The target is an XRE-family transcriptional regulator from Dickeya. Its site for this antibody Fv is a largely helical surface with adjoining loops, rich in basic and polar side chains with a few hydrophobic ones among them.

Target sequence: MQTEEQRRAFGQRLKALRNQQRRTQKDIAARIGVQLSQYNKYESGMHIPPADKLIQLSELFSTTIDHLLRGSHDELAPISNTRLMERFKALAQCLPEEQETVIKLIDAVVVKHRVESAMRPIDQEKDN

Starting Fv: VH: QVQLVQSGAEVKKPGASVKVSCKGSGYTFTRYDIHWVRQAPGQRLEWIGEIDTYYGATRYNQKFKGRVTLTVDISASTAYMELSSLRSEDTAVYYCARQEYSEEYDFIWGQGTLVTVSS VL: DVVMTQSPLSLPVTPGEPASISCRSSQSHVDPDVEIEVNWYLQKPGQSPQLLIYGDSNRYSGVPDRFSGSGSGTDFTLKISRVEAEDVGVYYCMQDIIVPATFGQGTKVEIK

Predicted complex (target, then binder):
């Protein structure tokens, strides 16, 4: 990942991920503890972030460092929980009705988590 | 002690080229960008461009596109700015500056290099 | 290019009195999610510029607390609460988020 073209592509992926979350460069820079001018250079491809900042960005954007650095031919982020991954693989062999039931359970758990998170703190922003 | 020491003053004729050097010392040269900025007599500061000293990546002010080239010599810890097709309005003091990315924003400036373009 | 416009361009002051320098940018952002921020420099006679304020309002290490920066959008201000004789020189605002980086015209502060 050292050619000018590869660094520009990295910066464009970073910008796309930030835009999907509707966040400013200033907000992302603050979240990962870098100067705005430095983050701006990541998105322009002038700089590649060091490893600790790549980790923080991958977590912030819910993606892999591999995707950030090389792009993706596979849109699925790796699931680090091995037990969860095995359950999803097994679910793929189940009946469509059974799959739909699990999807509804996943949705319910995710909604419950979001509601509990939104109750702290009192929130005047759009992240509910 | 962090220092940027620039080459000495130059007198050039219109149409010539000038190459200004900027030697960094007291720090790891490849960890910081080098910027180039000029100031014509009585005029505001004008950004010329920047170079990443590790990758060699550059960004230029489009005003100078085609006339300016930024380079580095890592083994000598030296950055260079070459400006070609000189005109009288290129008479200025040319500064290099090292950009810091730590918890504080900072530029460490060289002493400046006077380039005079006259016929 | 983002044009930075300073006011006033000449500011004679009496030591001990406050001073205020305005800087206005021609745009506040390139798109809704890339906003500019402003840095302030002092160039004393015969010297290279030195940083005073970065990121709109952060004092650089060693800069006296009589210097403060504020502002947002397109309007930014540098204030000196009590001017001292050592504060003479030309003050510049600058942005380096949108290429090319651009400086204001400068405000010459001098003792009257």

All structures and outcomes here are a structural model's predictions, plausible but never measured. Numbering is sequential along each chain. Binder residues are marked VH or VL, and unmarked residues belong to the target. Each mutant is compared with the parent, the best design so far.

Initially, VH Asp33 and VH Glu50 form salt bridges with Lys41, and neighbouring VH residues contact Met46, His47 and Ile48. The VL loops meet Lys15, Gln25, Lys26, Leu36, Ser37 and Asn40.

What happens on changing VL aspartate 96 to serine? Predicted binding stays about the same. The CDR-L3 aspartate only grazes Ser37, and serine makes no lasting contact, so there seems little to lose. The parent is kept.

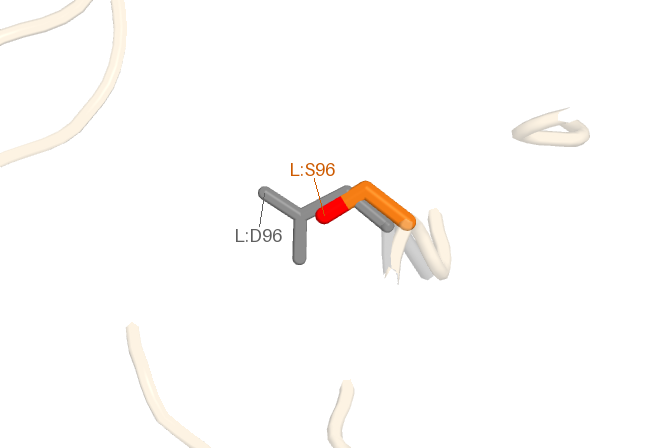
VL aspartate 96 to serine, with the old side chain gray and the new orange; target residues, blue in close-ups, are too distant to appear. The close-ups each come from a single predicted structure, whose polar contacts are dashed; the text follows the consensus of the predictions, so the two can differ.

How does VL isoleucine 97 to serine fare? It is predicted to weaken binding and is dropped. This CDR-L3 position keeps its backbone hydrogen bond to Asn40 but stops packing against Leu36 and Ser37. A small polar group probably cannot replace isoleucine's hydrophobic fit, even though VL Glu37 gains contact with Lys26.

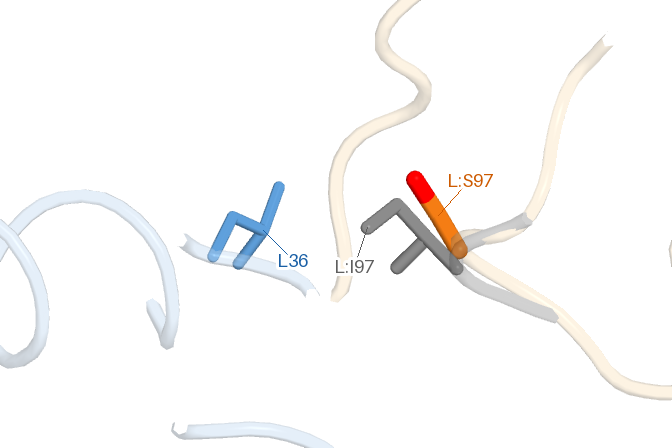
VL isoleucine 97 to serine, beside target Leu36.

What does VL aspartate 33 to lysine do in CDR-L1? The modelled interface improves, and this mutant becomes the parent. The backbone hydrogen bond with Gln25 persists, while both the lysine and VL Glu35 now rest against Thr24. Lysine forms no salt bridge, so its longer reach may be what helps.

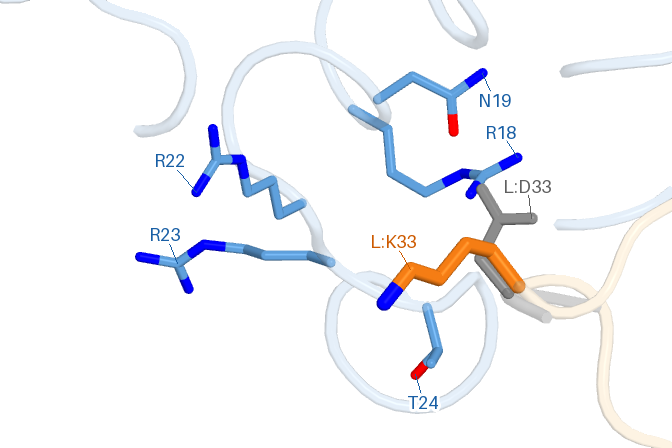
VL aspartate 33 to lysine, with target Arg18, Asn19, Arg22, Arg23 and Thr24.

What follows from the framework substitution VL tyrosine 54 to leucine? The modelled interface deteriorates sharply, so the parent stands. Leucine packs against Gln35, which tyrosine only brushes, but VH Glu103 loses its backbone hydrogen bond to that residue. The aromatic ring may help support CDR-H3 in a way leucine cannot.

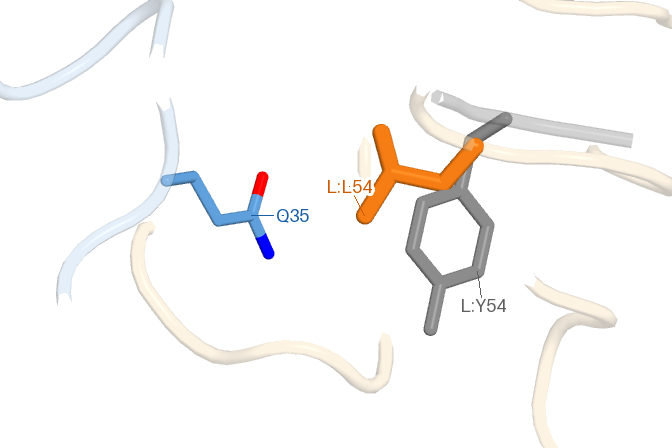
VL tyrosine 54 to leucine, near target Gln35.

How does the interface respond to VL glutamate 37 to leucine? Binding is predicted to weaken, and glutamate stays. Both side chains contact Leu36 from CDR-L1, but VL Ile36 loses a backbone hydrogen bond to Lys26. Removing a negative charge near that lysine is a plausible cost.

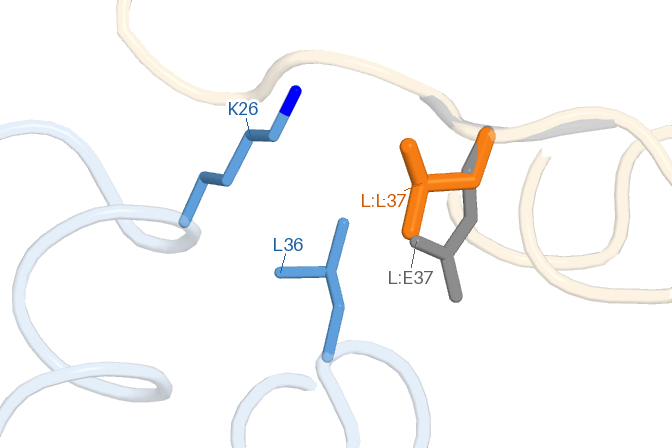
VL glutamate 37 to leucine, with target Lys26 and Leu36.

What about VH arginine 59 to isoleucine, in CDR-H2? This substitution is predicted to weaken binding greatly and is discarded. Isoleucine still touches Met46 but cannot make arginine's hydrogen bond to Asn40. Contacts also vanish between VH Ala57 and Met46, VL Glu35 and Thr24, and VL Ile36 and Lys26, suggesting that the long polar side chain steadies the whole pose.

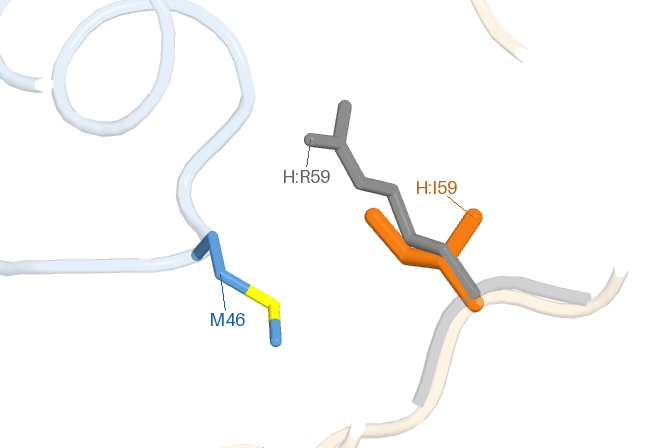
VH arginine 59 to isoleucine, beside target Met46.

What is the effect of VL isoleucine 97 to leucine? The modelled interface deteriorates, leaving the parent in place. Leucine retains isoleucine's contacts and adds packing against Asn40, while gains elsewhere include a salt bridge from VL Glu37 to Lys26. However, VH Asp52 stops packing against His47, and VL Ile36 loses its hydrogen bond. The different branching may shift the fit, though the contacts give no clear explanation.

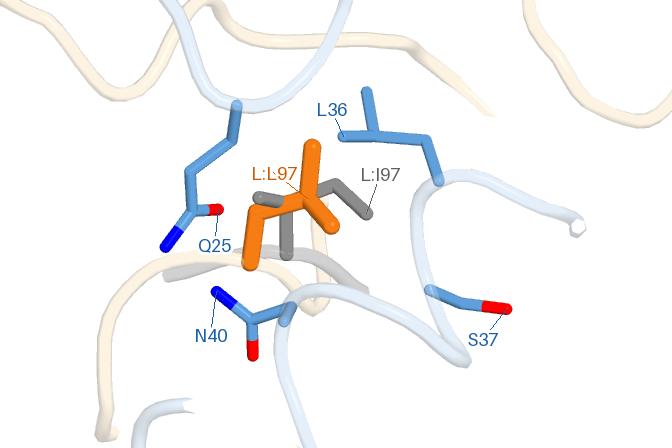
VL isoleucine 97 to leucine, among target Gln25, Leu36, Ser37 and Asn40.

Where does VL isoleucine 36 to valine lead? The modelled interface is about as good as before, and the parent is retained. The CDR-L1 backbone hydrogen bond to Lys26 gives way to a glancing contact, which suggests that this bond alone counts for little.

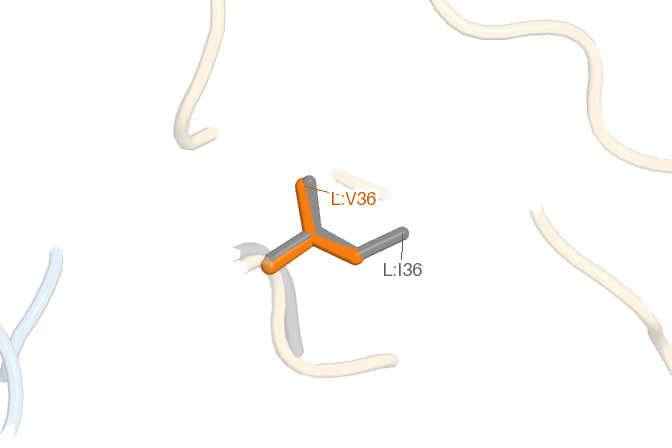
VL isoleucine 36 to valine, with no target residue near enough to show.

How does VL valine 99 to isoleucine compare? Predicted binding is essentially unchanged, so valine remains. Neither residue holds a contact with the target from this CDR-L3 position, and new packing between VH Arg59 and Ser44 brings no evident benefit.

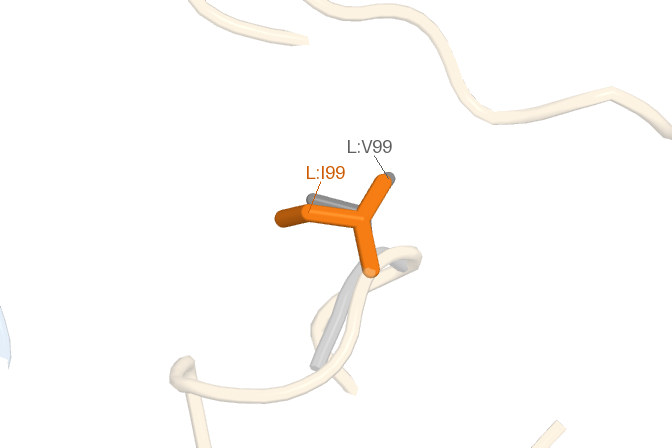
VL valine 99 to isoleucine, with no target residue in range.

What comes of VH tyrosine 55 to histidine? It is predicted to weaken binding and is not kept. The CDR-H2 tyrosine lies against Arg7 and Ile48, whereas the smaller, more polar histidine only skims Gln2 and Arg7. VH Arg59 also loses its bond to Asn40. New salt bridges, from VH Glu103 to Lys53 and VL Glu35 to Lys26, apparently fail to compensate.

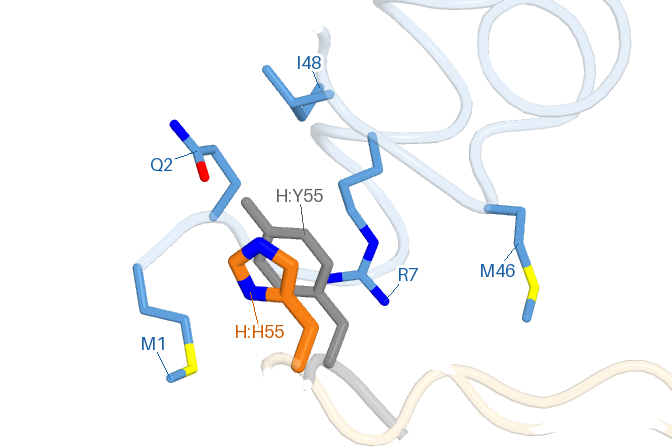
VH tyrosine 55 to histidine, with target Met1, Gln2, Arg7, Met46 and Ile48.

What happens with VL isoleucine 97 to asparagine? The modelled interface deteriorates, and isoleucine stays. Asparagine keeps the backbone bond, hydrogen-bonds to Gln25 and packs against Leu36 and Asn40, but leaves Ser37. CDR-L1 also rearranges its contacts with Lys26. Burying a polar amide beside Leu36 may cost more than the new bonds return.

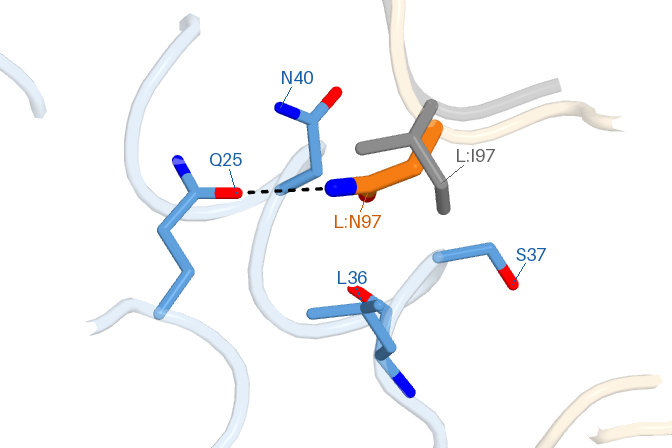
VL isoleucine 97 to asparagine, among target Gln25, Leu36, Ser37 and Asn40.

How does VL glutamate 37 to phenylalanine turn out? Binding is predicted to weaken severely, and the mutant is set aside. The ring touches Lys26 as well as Leu36, and VL Glu35 gains a salt bridge to Lys26, so contacts alone do not explain the result. Together with the leucine mutant, it suggests that this position prefers an acid to hydrophobic bulk.

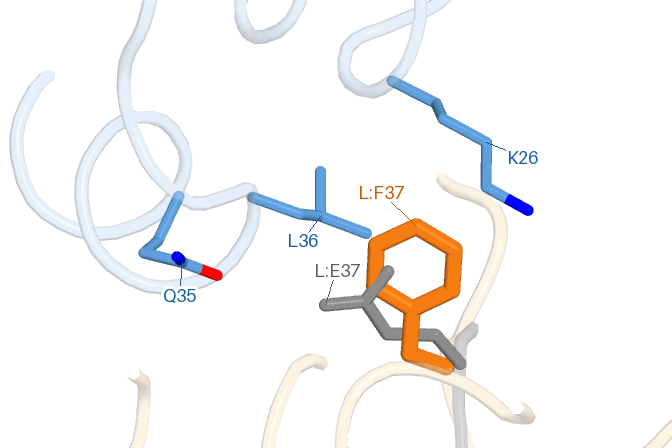
VL glutamate 37 to phenylalanine, with target Lys26, Gln35 and Leu36.

What does VH phenylalanine 29 to serine do in CDR-H1? It is predicted to strengthen binding, and joins VL Lys33 in the new parent. Neither side chain makes a persistent target contact. An effect on the loop's shape is possible, but the contacts offer no explanation.

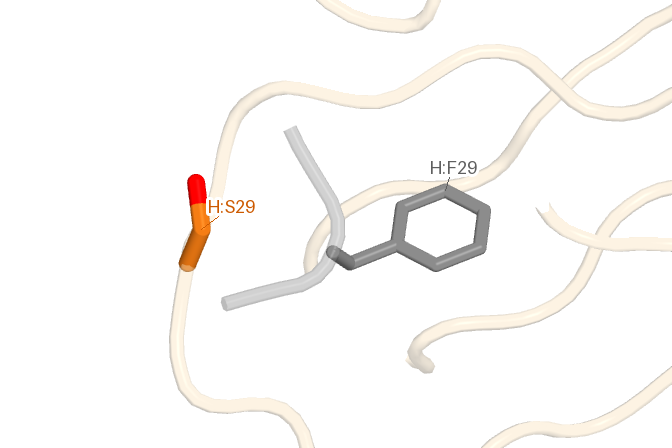
VH phenylalanine 29 to serine, with no target residue close enough to appear.

What results from VL aspartate 96 to glutamate? The modelled interface improves, and the substitution is carried forward. Glutamate packs against Ser37, which aspartate hardly reaches. VH Tyr101 gains a hydrogen bond to Ser37 and contact with Gln35, and VL Glu37 meets Lys26. Since serine makes no difference here, extra length probably matters more than charge alone.

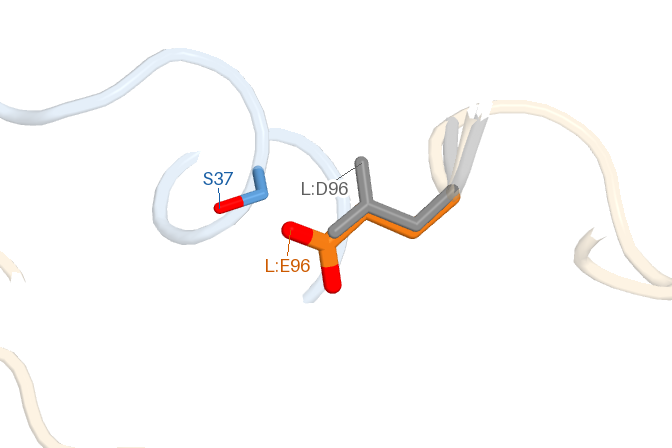
VL aspartate 96 to glutamate, beside target Ser37.

How does this parent respond to VL isoleucine 97 to alanine? Predicted binding weakens, so the parent is kept. Alanine preserves the Leu36 contact and the backbone bond to Asn40 but loses Ser37. Although VH Arg59 no longer sits close to the like-charged Lys41, a methyl group seems too small to fill isoleucine's place.

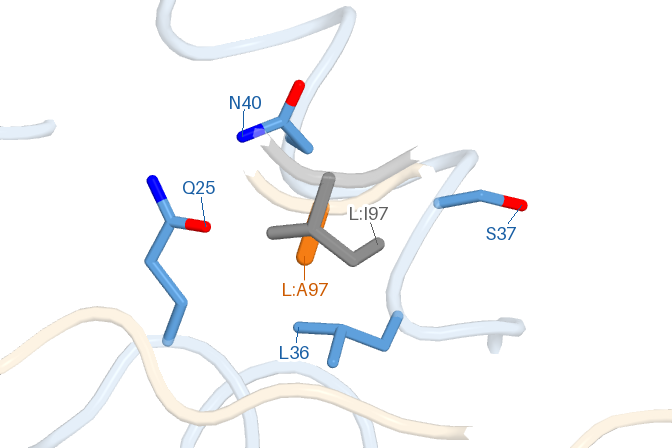
VL isoleucine 97 to alanine, among target Gln25, Leu36, Ser37 and Asn40.

What is the effect of VH aspartate 33 to threonine? The modelled interface deteriorates, and aspartate is retained. The CDR-H1 aspartate forms a salt bridge with Lys41 and a hydrogen bond with His47, whereas threonine merely rests against Lys41. VH Tyr101 also loses its hydrogen bond to that lysine, so the carboxylate probably anchors a wider polar network.

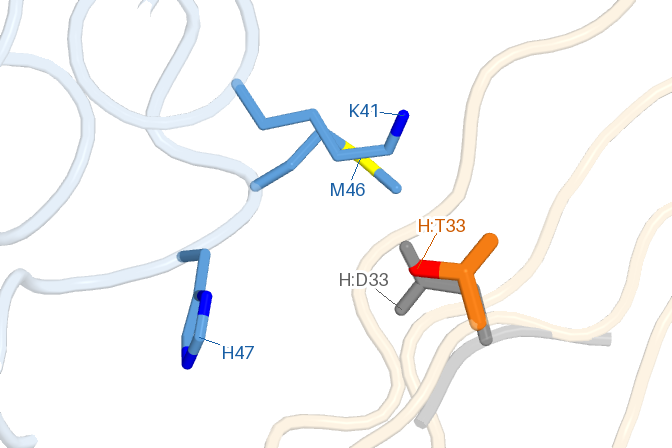
VH aspartate 33 to threonine, with target Lys41, Met46 and His47.

The best design overall combines VL aspartate 33 to lysine, VH phenylalanine 29 to serine and VL aspartate 96 to glutamate. It is predicted to bind far better than the starting Fv, and its interface is modelled with confidence.

Final Fv: VH: QVQLVQSGAEVKKPGASVKVSCKGSGYTSTRYDIHWVRQAPGQRLEWIGEIDTYYGATRYNQKFKGRVTLTVDISASTAYMELSSLRSEDTAVYYCARQEYSEEYDFIWGQGTLVTVSS VL: DVVMTQSPLSLPVTPGEPASISCRSSQSHVDPKVEIEVNWYLQKPGQSPQLLIYGDSNRYSGVPDRFSGSGSGTDFTLKISRVEAEDVGVYYCMQEIIVPATFGQGTKVEIK

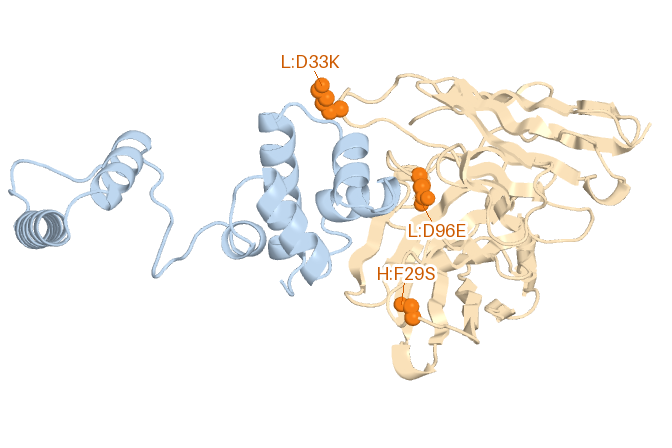
The final complex, with the target pale blue, the binder pale orange and the side chains that differ from the start as orange spheres.

Against this target, the predictions favor an acidic, hydrogen-bonding cluster around Lys41, supplied by VH Asp33, VH Glu50, VH Gln99 and VH Tyr101, though only the first is tested by substitution. They also favor a broad aromatic ring at VH 55 for Arg7 and Ile48, and a long hydrogen-bond donor at VH 59 for Asn40.

On the VL side, the predictions favor isoleucine at VL 97 against Leu36 and Ser37, glutamate at VL 37 near Lys26, and tyrosine at VL 54. Longer side chains suit VL 33 and VL 96, where lysine reaches Thr24 and glutamate reaches Ser37. Away from the contacts, serine is preferred at VH 29.

The predictions argue against removing the acid at VH 33, shrinking the tyrosines at VH 55 or VL 54, putting hydrophobic residues at VL 37 or VH 59, and making VL 97 smaller, polar or differently branched, even when new contacts appear in exchange.